The target, an Amphi-Trp domain-containing protein from Halobacteria, poses a problem of charge. The site is a patch of strands and loops crowded with aspartates and glutamates, with aromatic and aliphatic side chains between them. A binder must cover that surface while compensating the polar groups it takes out of water.

Target sequence: MAQSIDDLQSMIVNELRVLEDDIHVTSDGDTLTFYLPSEDLDKARDELDSDLEVLEEHEYEYLVKVTL

Starting antibody Fv: VH: QVQLVQSGGEVKKPGASVKVSCKASGYTFDRYAISWVRQAPGQGLEWMGWINPLNGRANYEQKFQGRVTMTTDTSTGTAYMELRSLTSDDTAVYYCARVSRYNSAEGYSRTIAVWGQGTTVTVSS VL: DIQLTQSPDSLAVSLGERATINCKSSQSLLNKYFGINYLAWYQQKPGQPPKLLIYWASTRASGVPDRFSGSGSGTDFTLTISSLQAEDVAVYYCQQNYSPPWTFGGGTKVDIK

The two are predicted to dock like this:
Amino acid sequence: MAQSIDDLQSMIVNELRVLEDDIHVTSDGDTLTFYLPSEDLDKARDELDSDLEVLEEHEYEYLVKVTL
Amino acid sequence: QVQLVQSGGEVKKPGASVKVSCKASGYTFDRYAISWVRQAPGQGLEWMGWINPLNGRANYEQKFQGRVTMTTDTSTGTAYMELRSLTSDDTAVYYCARVSRYNSAEGYSRTIAVWGQGTTVTVSS
Amino acid sequence: DIQLTQSPDSLAVSLGERATINCKSSQSLLNKYFGINYLAWYQQKPGQPPKLLIYWASTRASGVPDRFSGSGSGTDFTLTISSLQAEDVAVYYCQQNYSPPWTFGGGTKVDIK
């Protein structure tokens, strides 16, 4: 379970292979936004054990928000 | 200095394939996606797709599905685009480009900012 | 797919005068969560790759002269060159990076009158 924003970001990069520079940390420091490949949505929900919200659906990907 | 240097121009016959290379330098290769864009003579720009070098997965614009393969070699920092079953409609300059990240306090974007010099592919019968 | 329609296809402008290029999107390019319009402008001179001028509809890229400005929101966008210089003769493209497949406008050729 992630205990810091840095741990959560590392989990996203390592487990979901999202590009590190494509992950945005909100100004209050407790939320990450990034684009997640559509085929990885179920894996992301299983792996992160954190609240994952789909903000937008696009071809190939979702814009998602993950809160610590 | 971020730089993308592409392989030289090629002349091909219809039905052949072409593989263009794109050597990246000046940055950490597996932190940024590479996009491929082409431009037919006297025409505009056409996005072909992109590849994530961290996971090796690509997404292709529909008209190229089944004919294009994008790959990367992280050990050399090189991206490749192979286009198969060429026709004269594929005559174009092919660009690789790095998808850069621009940030603000509010959000971010993935923006094409650094381009290779282009590779001319000519398909003639 | 998001279509971008540029107008005019070409224009000729006297040195030192204003050039105005329009880009219309078939869908809104405004990301409501970030408040950002995902519209970029590129300059391309013969034999060269495109060069990024403007991103987020109105933000100049590093090193771009302040005579280049972008404006607009949603579906309607404008690139303005406030005082055309000789080195500004080029083709200009708008591009959306809101939703893949990413798409470009058809281009606007700018010449000196």

Residues are numbered sequentially along each chain, not by an antibody scheme. All structures and outcomes here are computed predictions, and real binding may differ. Each step mutates the running best, initially the starting design, and only improvements are carried forward.

## Step 1: CDR-H3

Problem: Heavy-chain Tyr108 lies against target Asp22, His24 and Tyr35 and hydrogen-bonds to the Asp22 backbone. Is Tyr108→Lys bad news for binding?

Solution: Yes, predicted binding suffers. Lysine only grazes target His24, and although heavy-chain Tyr102 picks up contacts, hydrogen bonds to target Asp21 and Ile23 disappear. A flexible chain probably cannot replace a broad ring here.

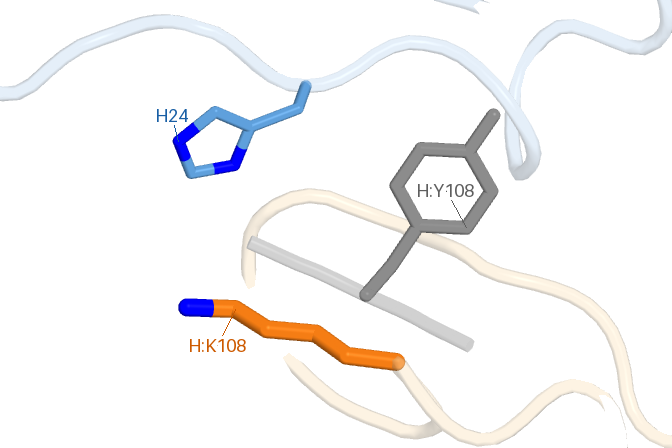
Heavy-chain Tyr108→Lys beside target His24, with the old side chain gray, the new one orange and the target blue. Throughout, dashed lines are the polar contacts of just the one model drawn; some don't hold up in repeat predictions, and the text doesn't count them.

## Step 2: CDR-H1

Problem: Heavy-chain Tyr32 touches and hydrogen-bonds to target Asp21. Does the Tyr32→Arg variant bind more tightly than the running best?

Solution: No, less tightly in the model. Arg32 and heavy-chain Arg101 both form salt bridges with target Asp21, but Arg101 loses its hydrogen bonds to the target backbone. Those may be worth more than extra charge pairing.

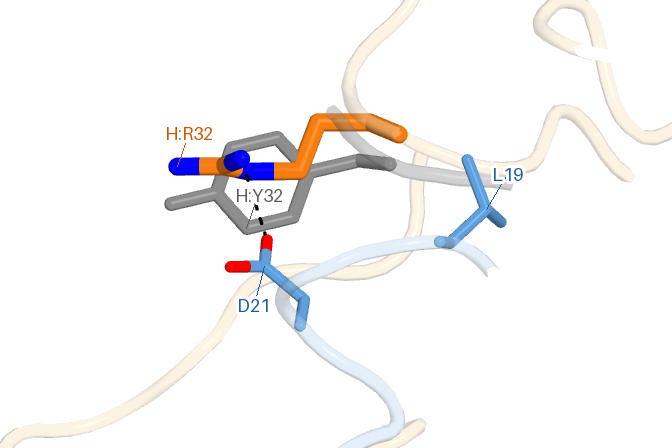
Heavy-chain Tyr32→Arg with target Leu19 and Asp21.

## Step 3: CDR-L1

Problem: Light-chain Tyr33 rests on target Leu55 and Glu56 and hydrogen-bonds to the Leu55 backbone. Would Tyr33→Leu bind less well than the running best?

Solution: No, it is predicted to bind about as well, and is not kept. Leucine still meets target Leu55, though the hydrogen bond goes, as does one from light-chain Tyr98 to target Glu56. Nonpolar contact seems sufficient here.

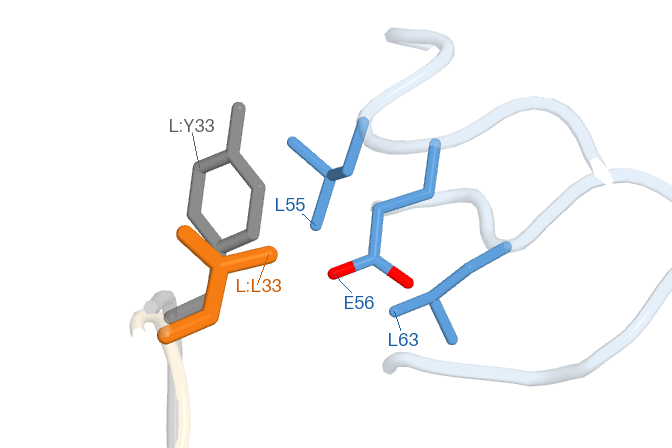
Light-chain Tyr33→Leu with target Leu55, Glu56 and Leu63.

## Step 4: CDR-H2

Problem: Heavy-chain Arg57 forms salt bridges with target Glu39 and Asp40. Could Arg57→Gly give a tighter hold?

Solution: No, the predicted hold is looser. Glycine makes no lasting contact, and heavy-chain Trp47 and Trp50 lose target Tyr60 and Glu61, respectively. Leaving two neighboring carboxylates without their partner is the likely cost.

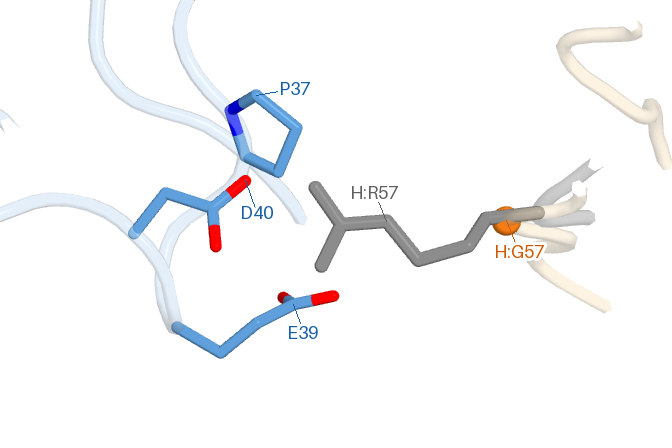
Heavy-chain Arg57→Gly with target Pro37, Glu39 and Asp40.

## Step 5: CDR-L3

Problem: Light-chain Pro101 only brushes target Glu59. Should Pro101→Asp go into an affinity-maturation round?

Solution: No, it is expected to undermine binding. Aspartate reaches target Tyr60 but puts a negative charge near Glu59, and contacts around target Asp21 rearrange. Repulsion may contribute, as may the loss of proline's rigidity.

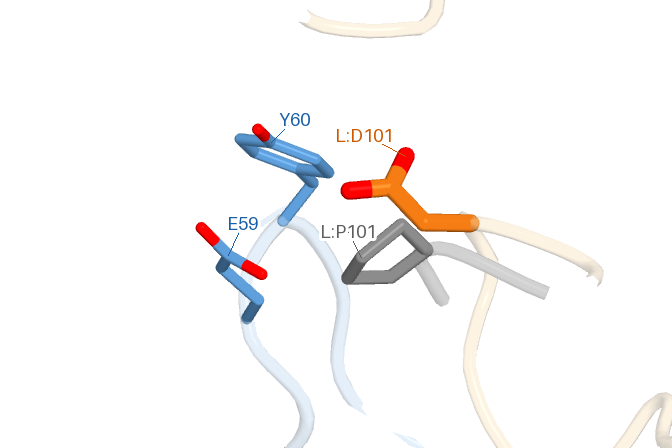
Light-chain Pro101→Asp with target Glu59 and Tyr60.

## Step 6: CDR-H2 and CDR-L3

Problem: Heavy-chain Asn52 hydrogen-bonds to the target Arg17 backbone and touches Leu19, while light-chain Pro101 skims target Glu59. What happens to affinity with Asn52→Gln and Pro101→Arg together?

Solution: Predicted affinity falls sharply. The complex cannot be modelled reliably, so contacts offer no explanation and neither mutation can be singled out.

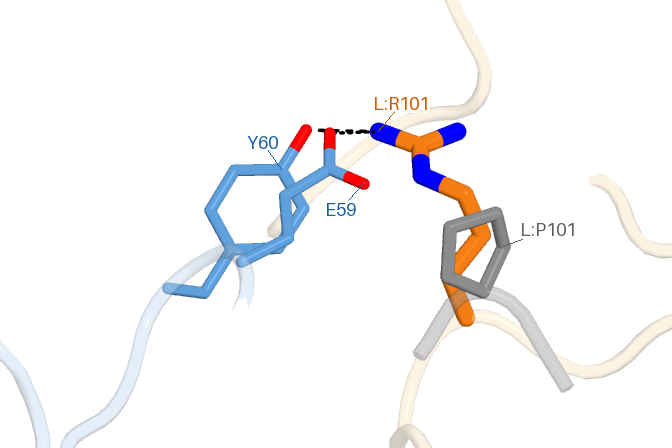
Light-chain Pro101→Arg with target Glu59 and Tyr60.

## Step 7: CDR-H2 and CDR-L3

Problem: Heavy-chain Arg57 pairs with target Glu39 and Asp40, and light-chain Ser99 hydrogen-bonds to target His58. Is combining Arg57→Ile with Ser99→Glu bad news for binding?

Solution: Yes, modelled binding suffers badly. Glutamate keeps the bond to target His58, but isoleucine finds no stable partner. Removing a positive charge while adding a negative one probably suits this acidic surface poorly.

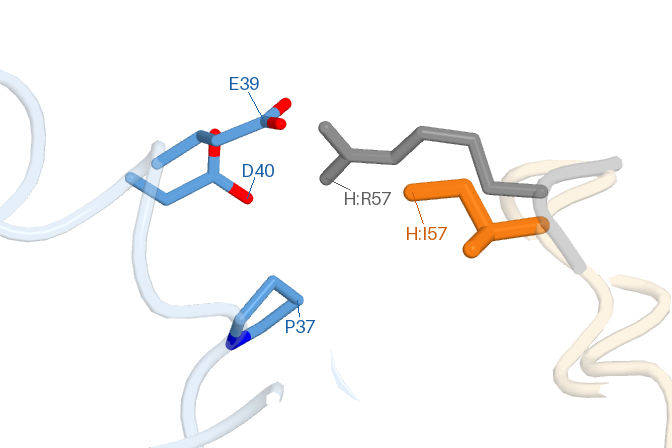
Heavy-chain Arg57→Ile with target Pro37, Glu39 and Asp40.

## Step 8: CDR-H2

Problem: Heavy-chain Asn59 sits against target Tyr60. Does the Asn59→Lys variant bind more tightly than the running best?

Solution: No, about as tightly by prediction, so asparagine stays. Lysine retains the contact and adds a salt bridge to target Glu39, but heavy-chain Trp47, Trp50 and Arg57 each lose packing. Gains and losses may cancel.

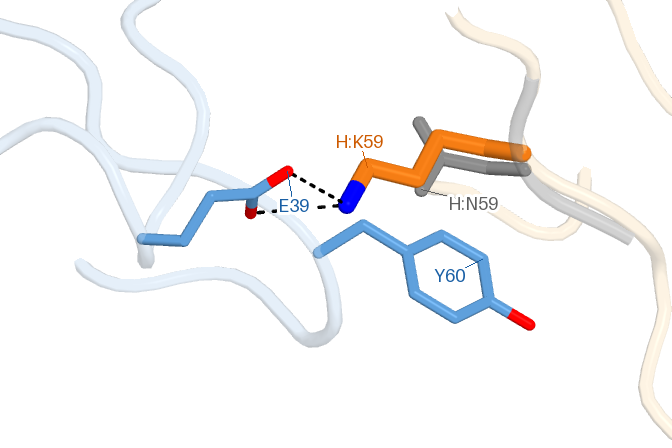
Heavy-chain Asn59→Lys with target Glu39 and Tyr60.

## Step 9: CDR-H2 and CDR-H3

Problem: Heavy-chain Arg57 bridges target Glu39 and Asp40, while heavy-chain Asn103 hardly reaches target His24. Would Arg57→Lys with Asn103→Tyr bind less well than the running best?

Solution: Yes, less well in the model. Tyrosine hydrogen-bonds to the target Asp21 backbone, but lysine scarcely meets the two acids. Arginine's broader charged tip may span them better, though either mutation could be responsible.

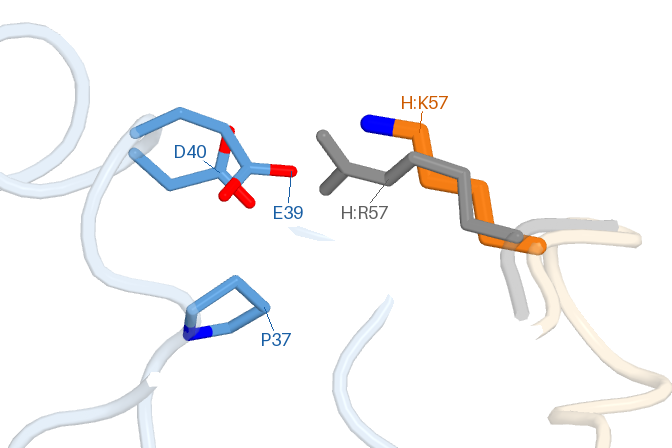
Heavy-chain Arg57→Lys with target Pro37, Glu39 and Asp40.

## Step 10: CDR-H2 and CDR-L3

Problem: Heavy-chain Arg57 engages target Glu39 and Asp40, and light-chain Ser99 engages target His58. Could Arg57→Lys with Ser99→Asn tighten the hold?

Solution: No, the computed hold loosens. Lysine makes both salt bridges this time, and asparagine bonds to target His58 and the Glu59 backbone. The local contacts do not explain the drop, but farther away heavy-chain Arg31 and Tyr32 lose bonds to target Asp21.

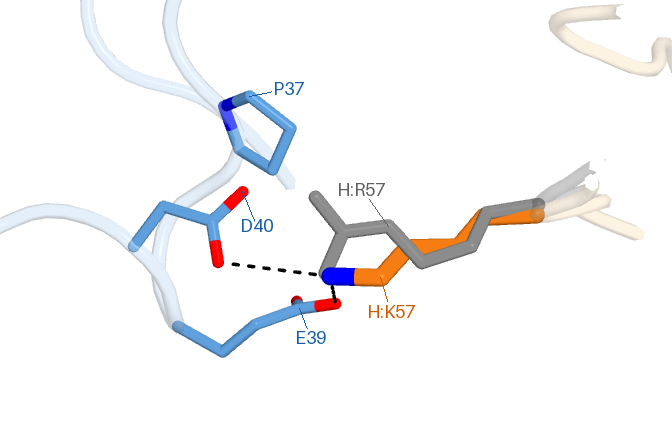
Heavy-chain Arg57→Lys with target Pro37, Glu39 and Asp40.

## Step 11: CDR-H2 and CDR-L3

Problem: Heavy-chain Asn59 touches target Tyr60, and light-chain Ser99 hydrogen-bonds to target His58. Should Asn59→Glu with Ser99→Arg go into affinity maturation?

Solution: No, the pair is predicted to undermine binding severely, and no dependable pose emerges. Glutamate might repel target Glu39, which lysine reached from this position, or arginine might crowd His58. Both explanations are speculative.

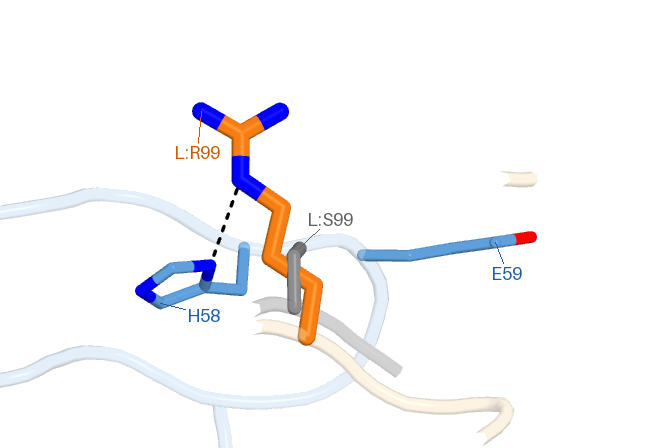
Light-chain Ser99→Arg with target His58 and Glu59.

## Step 12: CDR-H2 and CDR-H3

Problem: Heavy-chain Arg57 pairs with target Glu39 and Asp40, while heavy-chain Glu106 grazes target His24. What happens to affinity with Arg57→Leu and Glu106→Asn?

Solution: Predicted affinity falls steeply. Asparagine remains peripheral, leucine makes no persistent contact, and heavy-chain Trp47 and Asn59 leave target Tyr60. The lost salt bridges probably contribute, although the mutations are not separated.

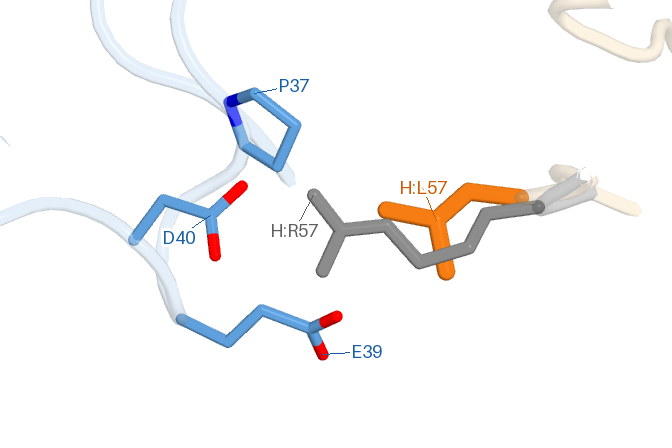
Heavy-chain Arg57→Leu with target Pro37, Glu39 and Asp40.

## Step 13: CDR-H2 and CDR-H3

Problem: Heavy-chain Arg110 lies on target Asp22 and Tyr35 and forms a salt bridge with Glu61. Heavy-chain Arg57 binds target Glu39 and Asp40. Is Arg57→Lys with Arg110→Tyr bad news for binding?

Solution: Yes, predicted binding suffers greatly, and the pose becomes uncertain. The other Arg57→Lys pairs fare less badly, which suggests, without proving, that the charge at heavy-chain position 110 matters.

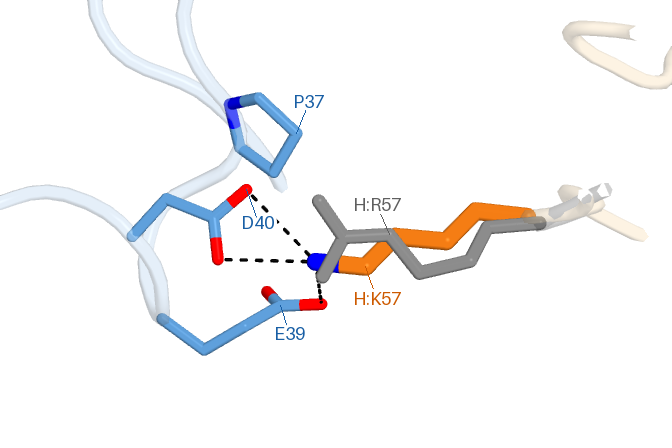
Heavy-chain Arg57→Lys with target Pro37, Glu39 and Asp40.

## Step 14: CDR-H2

Problem: Heavy-chain Asn55 rests against target Arg17. Does the Asn55→Asp variant bind more tightly than the running best?

Solution: No, less tightly in the prediction. Aspartate touches target Arg17 without forming a salt bridge, while heavy-chain Trp47, Trp50 and Arg57 lose packing. An unpaired negative charge may be a liability against so acidic a target.

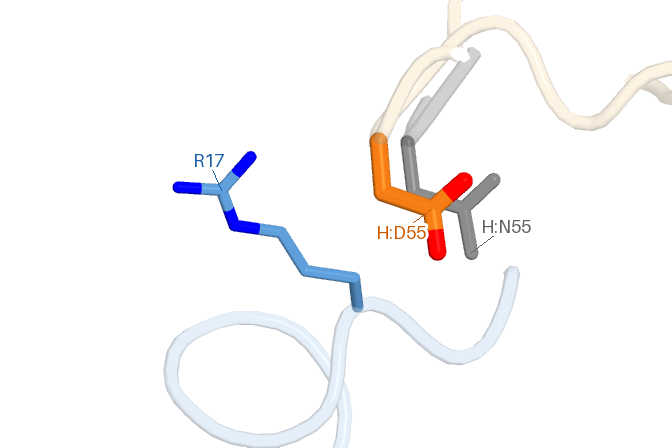
Heavy-chain Asn55→Asp with target Arg17.

## Step 15: CDR-H2 and CDR-H3

Problem: Heavy-chain Leu54 touches target Arg17 and Leu19. Heavy-chain Tyr108 covers target Asp22, His24 and Tyr35 and bonds to the Asp22 backbone. Would Leu54→Asn with Tyr108→Phe bind less well than the running best?

Solution: No, it is predicted to bind better and becomes the running best. Asparagine hydrogen-bonds to the backbone of target Val13, Arg17 and Val18, and to the Arg17 side chain. Phenylalanine gives up the hydroxyl's bond but keeps the ring's packing. Satisfying exposed backbone groups is a plausible gain, though neither mutation is tested alone.

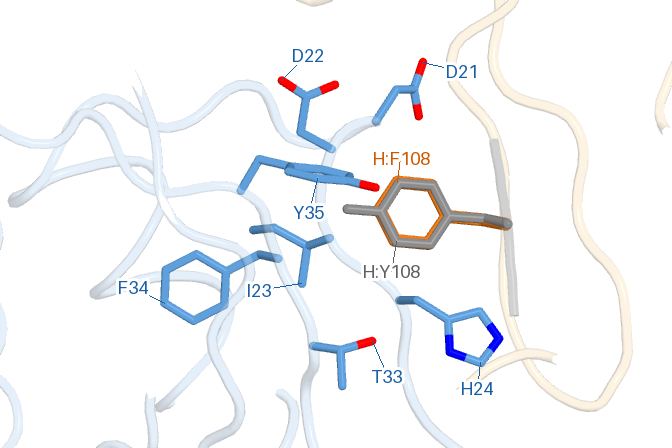
Heavy-chain Tyr108→Phe with target Asp21 to His24 and Thr33 to Tyr35.

## Step 16: CDR-H3

Problem: In the new running best, heavy-chain Ser104 makes only glancing contact with target His24. Could Ser104→Gly give a tighter hold?

Solution: Yes, the predicted hold is tighter, and the mutation is carried forward. Glycine has no lasting target contact, but heavy-chain Arg31 gains a backbone-to-backbone hydrogen bond with target Asp21. The benefit seems indirect, perhaps because glycine lets the loop settle differently.

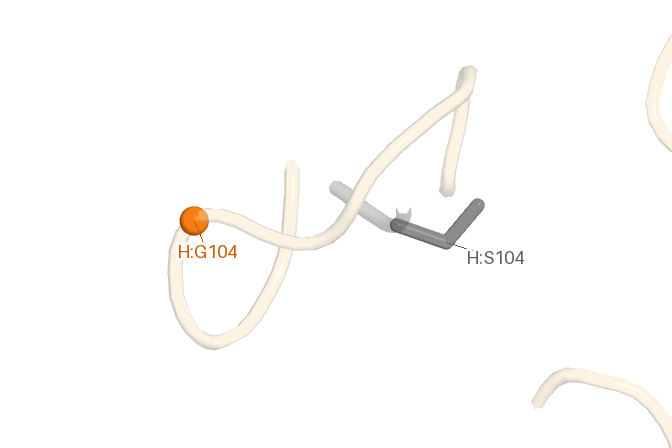
Heavy-chain Ser104→Gly, with no target residue near enough to be drawn.

## Step 17: CDR-H2 and CDR-H3

Problem: Heavy-chain Phe108 now covers target Asp22 to His24 and Thr33 to Tyr35, and heavy-chain Arg57 still pairs with target Glu39 and Asp40. Should Arg57→Ala with Phe108→Tyr go into affinity maturation?

Solution: No, the pair is expected to weaken binding greatly. Alanine hardly reaches target Glu39, and tyrosine leaves the strand surface, merely brushing target Asp21. Two anchors appear to be lost. Since tyrosine packs well in the starting design, its hydroxyl cannot simply be blamed.

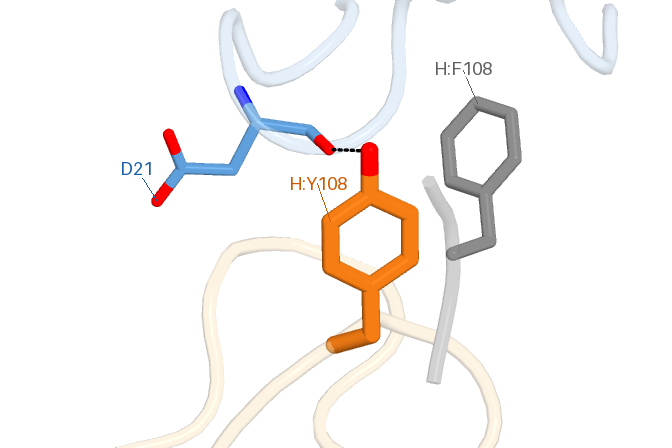
Heavy-chain Phe108→Tyr with target Asp21, the old binder overlaid on the new pose.

## Step 18: CDR-H2

Problem: Heavy-chain Asn52 hydrogen-bonds to the target Arg17 backbone and touches Leu19. What happens to affinity with Asn52→Ile?

Solution: Predicted affinity falls sharply. Isoleucine still meets target Leu19 but cannot make the hydrogen bond, and heavy-chain Asn54 loses its bond to target Val13. A short amide probably holds this loop in register, consistent with the poor result of the pair containing Asn52→Gln.

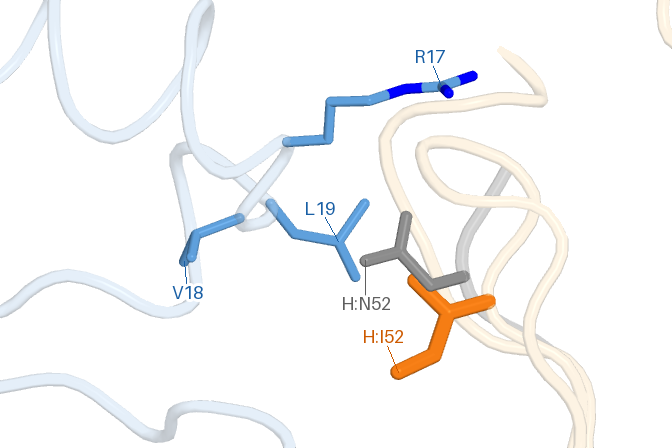
Heavy-chain Asn52→Ile with target Arg17, Val18 and Leu19.

## What this target wants

The overall best comes from step 16 and carries heavy-chain Leu54→Asn, Ser104→Gly and Tyr108→Phe. It is predicted to bind far better than the starting design, with a confidently modelled interface.

Final sequence: VH: QVQLVQSGGEVKKPGASVKVSCKASGYTFDRYAISWVRQAPGQGLEWMGWINPNNGRANYEQKFQGRVTMTTDTSTGTAYMELRSLTSDDTAVYYCARVSRYNGAEGFSRTIAVWGQGTTVTVSS VL: DIQLTQSPDSLAVSLGERATINCKSSQSLLNKYFGINYLAWYQQKPGQPPKLLIYWASTRASGVPDRFSGSGSGTDFTLTISSLQAEDVAVYYCQQNYSPPWTFGGGTKVDIK

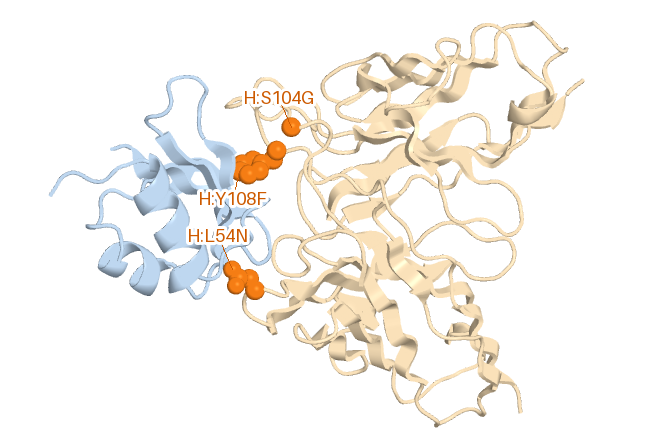
The final complex, with the target pale blue, the binder pale orange and the mutated side chains as orange spheres.

The predictions favor arginines facing the target's acids: heavy-chain Arg57 at Glu39 and Asp40, Arg110 at Asp22 and Glu61, and Arg31 at Glu20. They also favor hydrogen bonds to the target backbone, from heavy-chain Asn52 and Asn54 around Arg17 and from heavy-chain Arg101 at Asp21 and Ile23. Heavy-chain position 108 suits an aromatic ring over target His24 and Tyr35, helped by glycine at heavy-chain 104.

On the other flank, light-chain Tyr98, Ser99 and Pro100 meet target Glu56, His58 and Tyr60. Light-chain position 33 tolerates leucine, and heavy-chain position 59 tolerates lysine.

The predictions argue against replacing heavy-chain Arg57 or Asn52, adding unpaired acids, and trading the rings at heavy-chain 32 and 108 for positive charges. Even on this acidic target, an extra salt bridge does not by itself improve predicted binding.